# A minibinder against a VRR-NUC domain protein

The starting design is a 66-residue minibinder that lays two helices against its target, a VRR-NUC domain-containing protein from Eubacteriales.

Target sequence: MYGNLKRGEDTEQMGVIDWANWNAGRFPELKLLFHIPNGGKRDIKEAARFKAMGVKPGVPDLCLPVPMNGFAGLYIEMKYDKNKPTEKQKEWIRALKEQGYKVIICYSSIDATQELEKYLQGKRTILYDPDFDPAIRQQKDRAKERQEDR

Starting binder sequence: SKEERLEELDKRYRAAAIRFLRQLEALYDEGERTGDDEKAMAKIKRLKASLKAEFDELHAEYKAAQ

Computed backbone of the complex, before any changes:
């Protein structure tokens, strides 16, 4: 157990991570679920260094970079009790939605894991990179197969 | 059928997940109410070990059914 045992955003997020680790056999995509560092204690030098490296306030807590259901990926903002998104968080949520991401706010680990399961039971969205375009990959595979047959 | 077996396994995963998260919530609340963080942490550790064993078994069944 890491840190404070009082229920809050951190304990709910840890429950989501536990769930993801145990369900990765069922949903391999959960191996890509990660926390974006946007809080926690840091001394002044560490905070300044991380800011210089691009840590930004207001970024959602969790990201699942798996295109599904017409979305480019999923971001989850973990909240607890009656806490509302900050103004920085609202700006990030809007900006991410405008870029084609699904962004949800979850008030419990149970809520978040149900949303993650629902998202992953959907249909994969194909994003176009020529190396990963199915039509181009199939064309390359057929060319390779012809070379091997000859 | 393979589809029926996988759907049954999905239901077992969901039930185990909900049971785990509800029990975890209760143990955090107990720790806050009693003030005994060490006892609550020990109970949480035991809960996680028990559920890990259950999920490992579910995973093995899931792989076999695929």
């Amino acid at each position: 157990m890491y840190g404070n045992l009082k229920r809050g955003e951190d304990t709910e997020q840890m429950g989501v991570i536990d769930w993801a680790n145990w369900n990765a056999g069922r949903f391999p995509e959960l191996k890509l679920l990660f926390h974006i560092p946007n809080g926690g204690k840091r001394d002044i030098k560490e905070a300044a260094r991380f800011k210089a490296m691009g840590v930004k306030p207001g970024v959602p807590d969790l990201c699942l970079p798996v295109p599904m259901n017409g979305f480019a990926g999923l971001y989850i903002e973990m909240k607890y009790d009656k806490n509302k998104p900050t103004e920085k968080q609202k700006e990030w949520i809007r900006a991410l939605k405008e870029q084609g991401y699904k962004v949800i706010i979850c008030y419990s680990s149970i809520d978040a894991t149900q949303e993650l399961e629902k998202y992953l039971q959907g249909k994969r969205t194909i994003l176009y990179d020529p190396d990963f375009d199915p039509a181009i990959r199939q064309q390359k595979d057929r060319a390779k197969e012809r070379q091997e047959d000859r | 059928s393979k589809e029926e077996r996988l759907e049954e396994l999905d239901k077992r995963y969901r039930a185990a997940a909900i049971r785990f998260l509800r029990q975890l919530e209760a143990l955090y609340d107990e720790g806050e109410r009693t003030g005994d963080d060490e006892k609550a942490m020990a109970k949480i550790k035991r809960l996680k070990a028990s559920l890990k064993a259950e999920f490992d078994e579910l995973h093995a069944e899931y792989k076999a059914a695929q």

On the binder's first helix, Leu21 sits against target Gly15, Ser109 and Ile110, while Asp10 and Arg14 form salt bridges with target Arg26 and Glu117, respectively. Farther along, binder Glu25, Tyr28 and Asp29 gather around target Arg7. The second helix brings Lys48, Leu51, Lys52 and Phe55 against target Trp22, and Lys48 also pairs with target Asp18.

All structures and binding effects here come from computation, not measurement. Each trial mutates the working design, meaning the best binder so far, and is compared with it.

1. Is predicted binding lower or higher after mutating Glu32 to Gln? Neither; it is essentially the same. Both side chains rest against target Lys6, and the glutamate has no salt bridge to lose, which suggests that its charge contributes little. The starting design remains the working design.

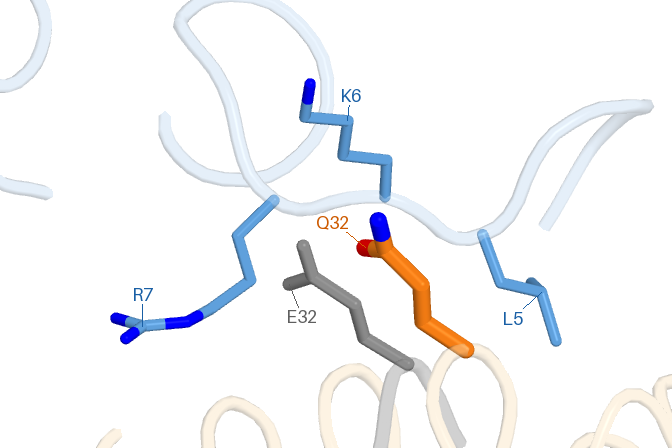
Binder Glu32 to Gln beside target Leu5, Lys6 and Arg7, with the old side chain gray, the new one orange and target residues blue. Each close-up shows one of several predicted models, with close polar atoms joined by dashes; the discussion ignores those that don't recur across predictions.

2. True or false: mutating Leu21 to Phe and Phe55 to Val weakens predicted binding. False, it becomes much stronger. Phe21 keeps the leucine's contacts with target Gly15, Ser109 and Ile110 and also reaches Trp19 and Thr113, so the ring may fill this site more completely. Val55 still touches target Trp22. Binder Arg14 gains a hydrogen bond to target Thr113 and packs against Thr113 and Gln114. This trial cannot divide the credit, and both mutations enter the working design.

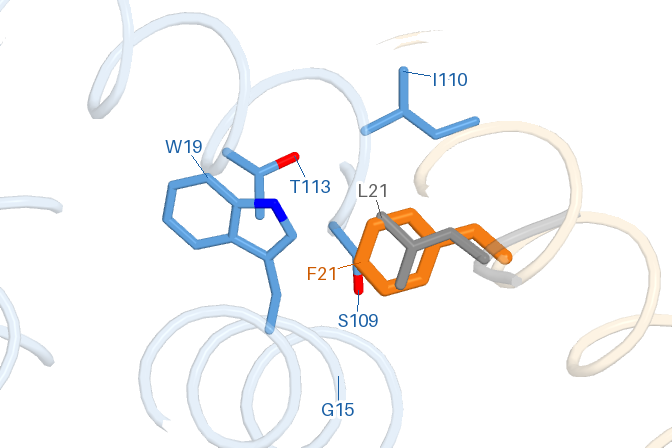
Binder Leu21 to Phe among target Gly15, Trp19, Ser109, Ile110 and Thr113.

3. Does mutating Tyr28 to His and Lys48 to Trp cost us anything in predicted binding? Yes, a great deal. In the working design, Tyr28 lies against target Leu5, Arg7 and Thr11, and Lys48 pairs with target Asp18. The variant cannot be placed reliably on the target, so its contacts are unknown. A smaller ring at 28 or the missing charge at 48 could be responsible. Neither mutation is kept.

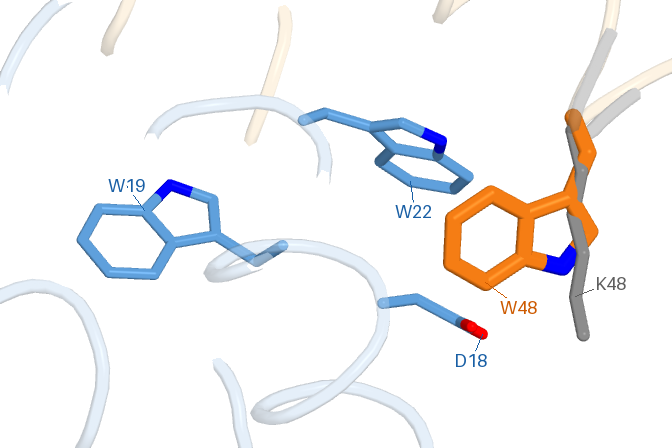
Binder Lys48 to Trp, overlaid on the working design's pose, near target Asp18, Trp19 and Trp22.

4. In which direction does Leu51 to Tyr push predicted binding? Upward. The leucine touches only target Trp22, whereas the tyrosine packs against both Trp19 and Trp22 and hydrogen-bonds to target Asn23. An aromatic ring with a polar tip seems well suited to tryptophans lying beside an amide. Although binder Val55 loses contact with target Trp22, Tyr51 joins the working design.

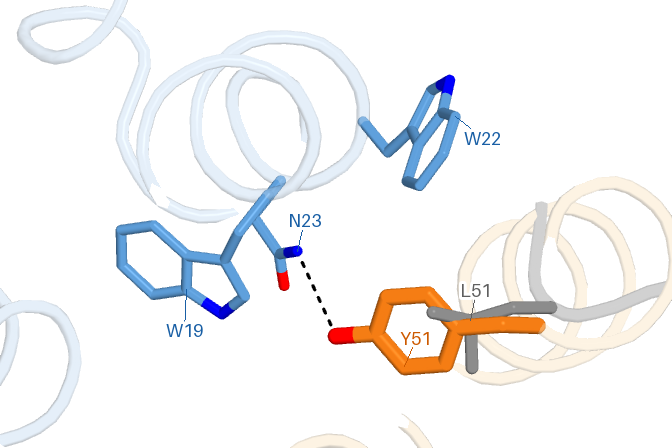
Binder Leu51 to Tyr beside target Trp19, Trp22 and Asn23.

5. Is modelled binding lower or higher after Met41 to Tyr? Neither; it hardly changes. The tyrosine keeps the methionine's contact with target Leu5 and adds a hydrogen bond to the backbone of target Gly3. This loop near the end of the target chain may be too mobile or exposed to reward an extra bond. The working design keeps Met41.

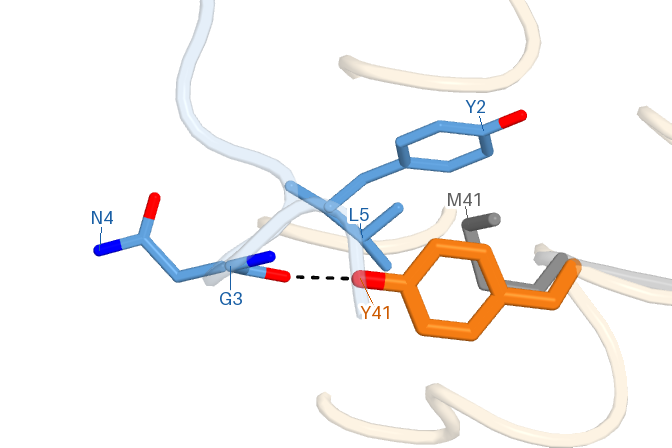
Binder Met41 to Tyr beside target Tyr2, Gly3, Asn4 and Leu5.

6. True or false: Asp10 to Tyr together with Arg14 to Lys weakens predicted binding. True, it becomes much weaker. Tyr10 lies against target Arg26 but cannot replace the aspartate's salt bridge. Lys14 only grazes target Gln114 and Glu117, losing the arginine's salt bridge to Glu117 and hydrogen bond to Thr113. Lysine keeps the charge but lacks arginine's reach and broad hydrogen-bonding head. Either mutation could explain the drop, and both are set aside.

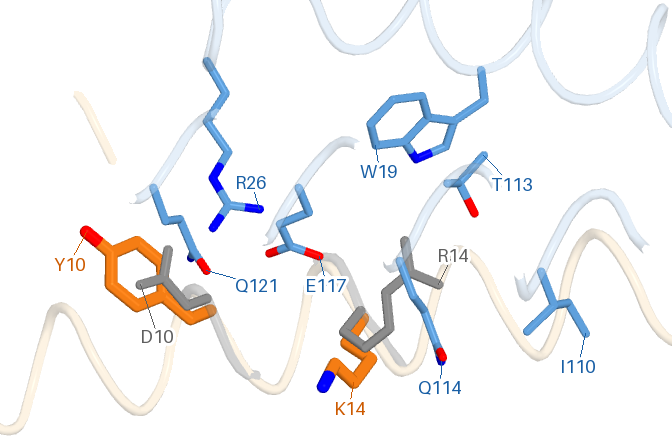
Binder Arg14 to Lys and Asp10 to Tyr near target Arg26, Thr113, Gln114 and Glu117.

7. Does mutating Glu25 to Trp and Lys48 to Phe cost any computed binding? Yes, binding is lost. Trp25 removes a negative charge near target Glu12 and spreads across target Arg7, Thr11 and Glu12. Phe48 stays against target Trp22 but gives up the lysine's salt bridge to Asp18. That broken pair is a plausible cause, though the mutations are not separated here. The working design is unchanged.

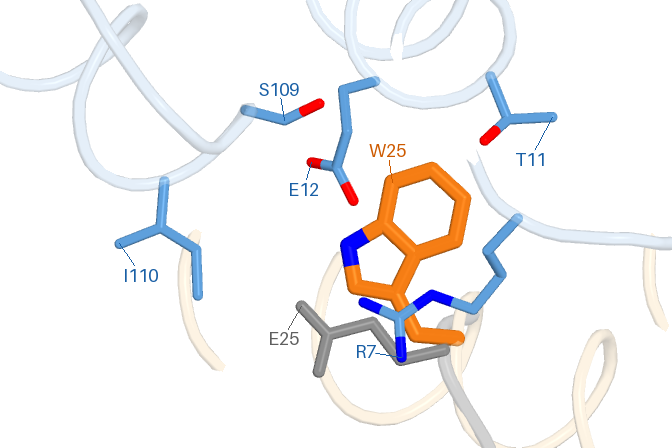
Binder Glu25 to Trp near target Arg7, Thr11 and Glu12.

8. In which direction does His59 to Asn push predicted binding? Nowhere; it stays about level. Asparagine preserves the histidine's hydrogen bond to the backbone of target Trp22 and its contact with Gly25, but no longer reaches target Asn23 or Arg26. Binder Tyr62 now meets target Arg26 and binder Val55 returns to target Trp22, perhaps making up the difference. His59 stays.

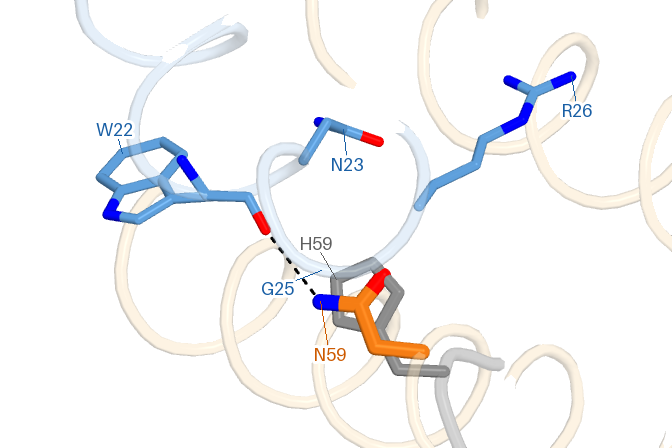
Binder His59 to Asn beside target Trp22, Asn23, Gly25 and Arg26.

9. Is predicted binding lower or higher after Phe21 to Leu? Much lower. Restoring the original leucine keeps the contacts with target Gly15, Ser109 and Ile110 but loses those with Trp19 and Thr113. A salt bridge gained between binder Glu25 and target Arg7 does not compensate. Because this mutation stands alone, it supports the phenylalanine as a major source of the gain in trial 2. Phe21 stays.

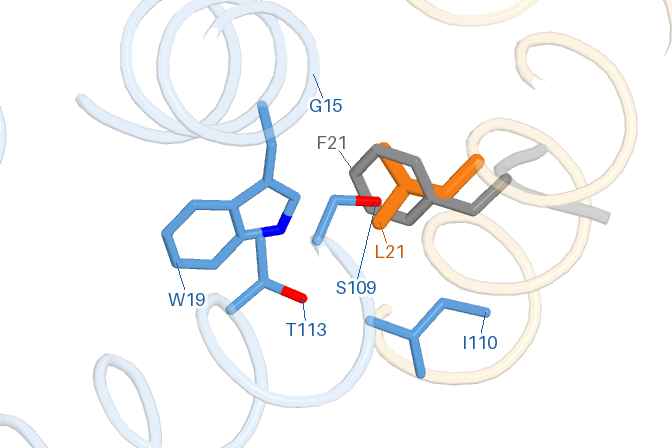
Binder Phe21 to Leu among target Gly15, Trp19, Ser109, Ile110 and Thr113.

10. True or false: Lys48 to Trp weakens modelled binding. True, and by a wide margin. The tryptophan still meets target Trp22, but the salt bridge to target Asp18 disappears. Binder Tyr51 also loses target Trp19, and binder His59 loses target Asn23. The position appears to need its positive charge, and the bulky ring may unsettle the helix's other contacts. This mutation could by itself account for the drop in trial 3, and it is not kept.

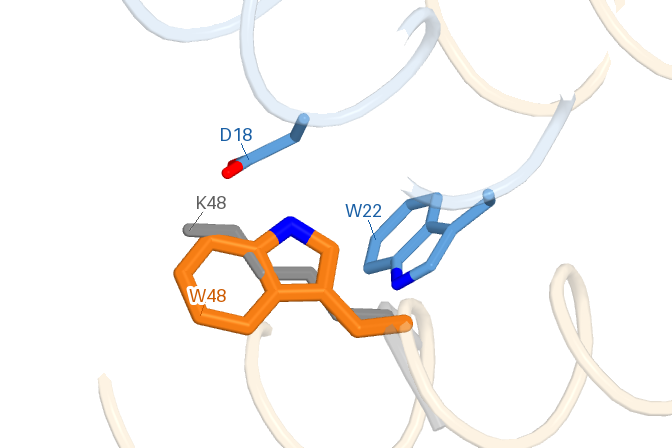
Binder Lys48 to Trp beside target Asp18 and Trp22.

11. Does mutating Arg14 to Met and Ala17 to Leu cost us predicted binding? Yes, the loss is large. Met14 touches target Gln114 but makes neither the salt bridge to Glu117 nor the hydrogen bond to Thr113. Leu17 packs against target Trp19 and Thr113, where alanine only brushes Trp19. The added packing may fail to replace the arginine's polar bonds, or it may itself crowd the site. Neither mutation is carried forward.

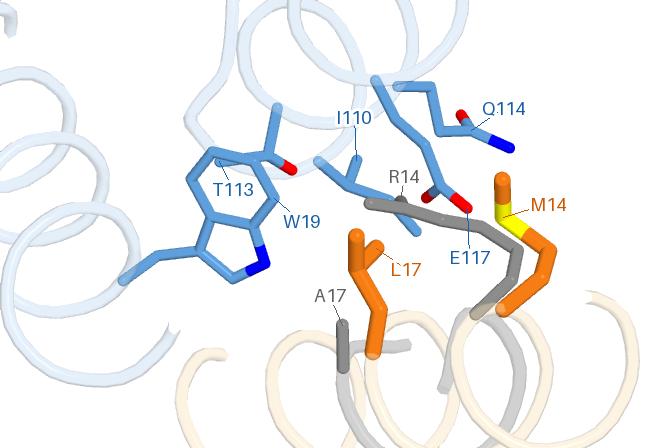
Binder Arg14 to Met and Ala17 to Leu near target Trp19, Thr113, Gln114 and Glu117.

12. In which direction do Glu25 to Tyr and Gly31 to Ala push computed binding? Neither way to speak of. Tyr25 stays against target Arg7, reaches Ile110 and replaces the like-charge approach to Glu12 with a hydrogen bond. Ala31 settles against target Leu5, which glycine scarcely reaches. However, binder Ile18 leaves target Ile110 and binder Asp29 loses its salt bridge to target Arg7, so gains and losses may cancel. The working design stands.

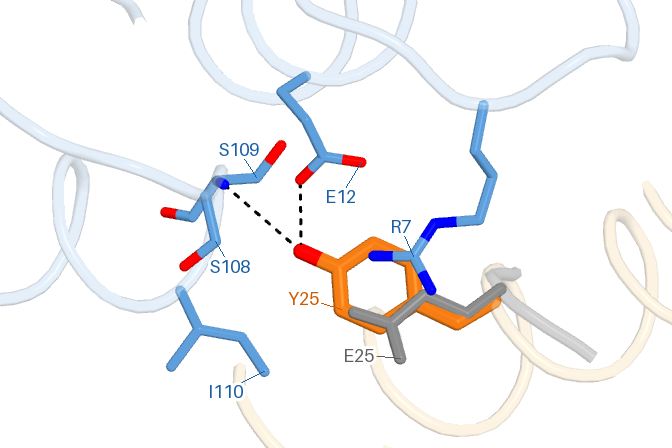
Binder Glu25 to Tyr near target Arg7, Glu12 and Ile110.

13. Is predicted binding lower or higher after His59 to Phe? Neither; it is much the same. Phenylalanine lies against target Gly25 and Arg26 but loses the contact with Asn23 and the hydrogen bond to the Trp22 backbone. Taken with trial 8, this suggests a tolerant position that can do without either the ring or the hydrogen bond. His59 is retained.

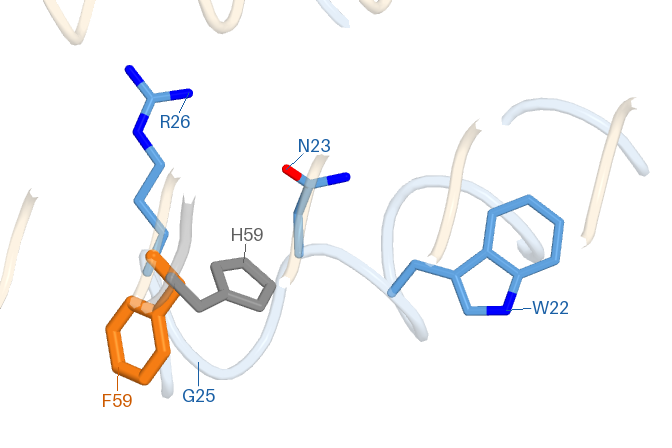
Binder His59 to Phe beside target Trp22, Asn23, Gly25 and Arg26.

14. True or false: Tyr13 to Phe with Ala17 to Gly weakens predicted binding. True, it weakens sharply. Phe13 touches target Arg26 just as the tyrosine does, and Gly17 loses only a faint contact with target Trp19, so the direct contacts explain little. Elsewhere, hydrogen bonds rearrange, and binder Arg14 loses its bond to target Thr113. Glycine may loosen the helix, though a role for the missing tyrosine hydroxyl cannot be excluded. Both mutations are dropped.

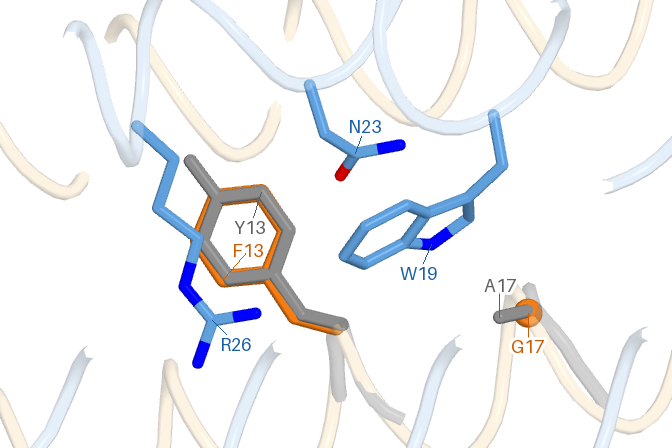
Binder Tyr13 to Phe and Ala17 to Gly near target Trp19, Asn23 and Arg26.

15. Does Met41 to Trp cost anything in modelled binding? No cost; binding holds about steady. The tryptophan keeps the contact with target Leu5 and extends over Tyr2 and Gly3. As with tyrosine in trial 5, more contact with this end of the target seems to earn little. Met41 remains in the working design.

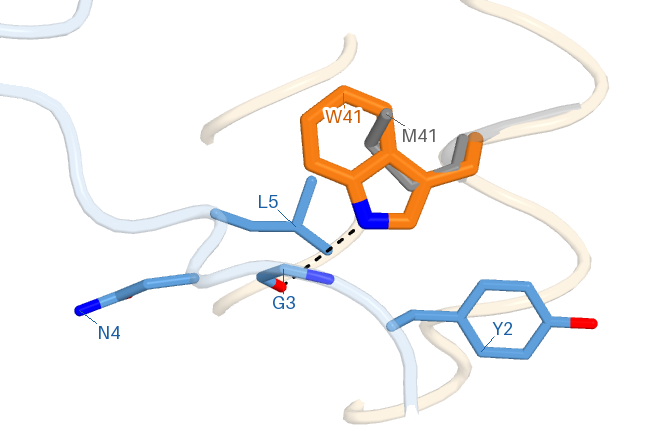
Binder Met41 to Trp beside target Tyr2, Gly3, Asn4 and Leu5.

16. In which direction do Phe21 to Ile and Asp37 to Phe push predicted binding? Steeply downward. Ile21 holds on to target Ser109 and Ile110 but loses Gly15, Trp19 and Thr113. Phe37 keeps target Leu5 and adds Asn4, while binder Phe20 and Lys48 both come away from target Trp22. Given trial 9, losing the ring at 21 is the likelier cause, although Phe37 may contribute. Neither is kept.

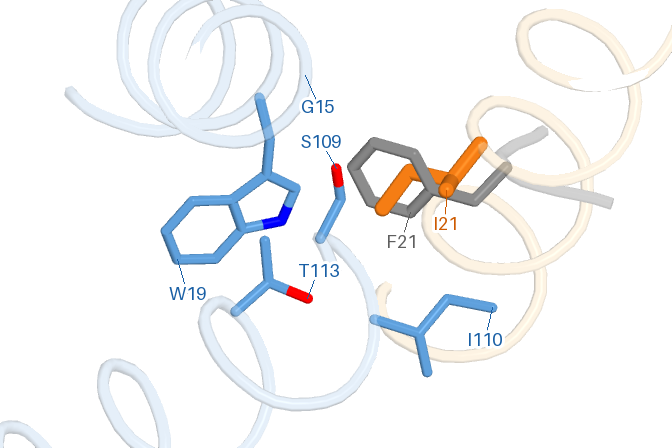
Binder Phe21 to Ile among target Gly15, Trp19, Ser109, Ile110 and Thr113.

17. Is computed binding lower or higher after Phe21 to Gln and Met41 to Ile? Far lower. Gln21 touches target Ser109 and Ile110 and hydrogen-bonds to Thr113, but loses Gly15 and Trp19. Binder Arg14 gives up its own bond to target Thr113, and Ile41 trades target Leu5 for Tyr2. Since position 41 tolerates other mutations, the probable lesson is that a polar amide cannot stand in for the ring at 21. The working design is unchanged.

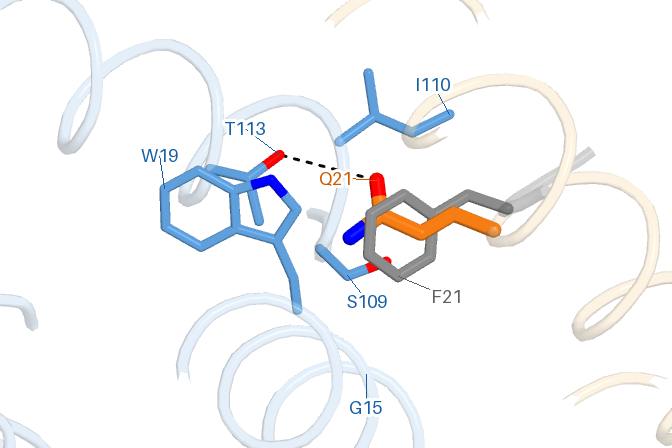
Binder Phe21 to Gln among target Gly15, Trp19, Ser109, Ile110 and Thr113.

18. True or false: Arg14 to Asn with Ile44 to Phe weakens predicted binding. True, it becomes far weaker. The short, neutral Asn14 hardly reaches target Glu117, losing that salt bridge and the contacts with Thr113 and Gln114. Phe44 meets target Tyr2, whereas isoleucine only skims Leu5. The drop fits the other replacements of Arg14, though each comes with a second mutation that could share the blame. Both mutations are set aside.

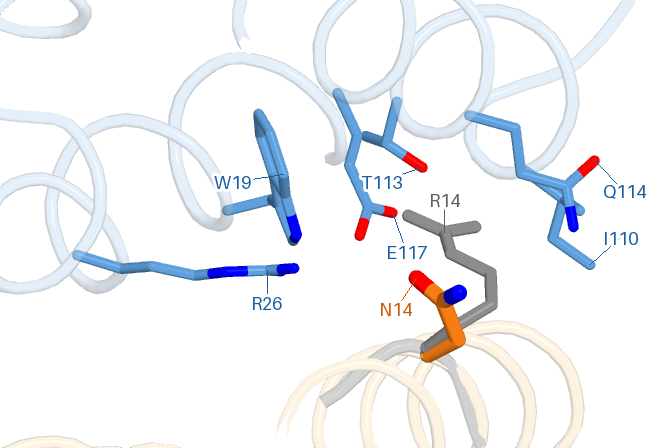
Binder Arg14 to Asn near target Thr113, Gln114 and Glu117.

19. Does Ile18 to Lys cost us any predicted binding? Yes, it falls. Isoleucine makes a hydrophobic contact with target Ile110, while lysine finds no lasting partner on the target. Binder Arg14 also loses its hydrogen bond to target Thr113 and its packing against Gln114, and sits near the like charge of target Arg26. Ile18 may therefore both cover a nonpolar patch and help position the arginine, and it stays.

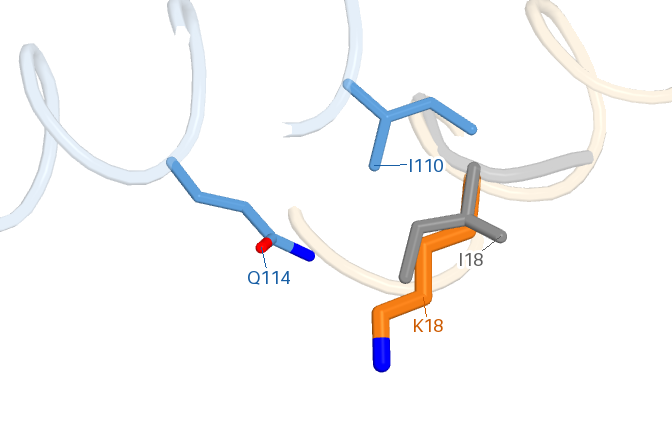
Binder Ile18 to Lys beside target Ile110 and Gln114.

The best design overall is the working design from trial 4, which carries Leu21 to Phe, Leu51 to Tyr and Phe55 to Val. It is predicted to bind much more strongly than the start, and its interface is modelled with confidence.

Final binder sequence: SKEERLEELDKRYRAAAIRFFRQLEALYDEGERTGDDEKAMAKIKRLKASYKAEVDELHAEYKAAQ

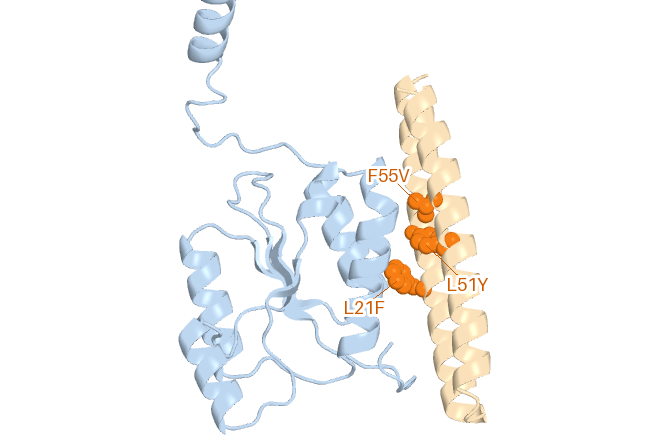
The whole final complex, with the target pale blue, the binder pale orange and the side chains that differ from the start shown as orange spheres.

The predictions favor a binder that brings aromatic rings to target Trp19 from both helices. At binder position 21, they favor phenylalanine, which spans target Gly15, Trp19, Ser109, Ile110 and Thr113. At position 51, they favor tyrosine, which packs against target Trp19 and Trp22 and hydrogen-bonds to Asn23. Val55 is never tested alone, so its own value is unknown.

Around these rings, the predictions favor binder Lys48 paired with target Asp18, a hydrophobic Ile18 against target Ile110, and Arg14 reaching both target Thr113 and Glu117. The case for binder Arg14 rests on paired mutations, as does the more tentative case for keeping Asp10, Tyr13, Ala17 and Tyr28. Binder positions 32, 41 and 59 accept the replacements tried, and extra contact with the target's first few residues brings no clear predicted gain.

The changes to avoid, on these predictions, are an aliphatic or polar side chain at binder position 21, an aromatic ring in place of Lys48, a lysine at 18 and, probably, the loss of Arg14 or a glycine within the helix at 17.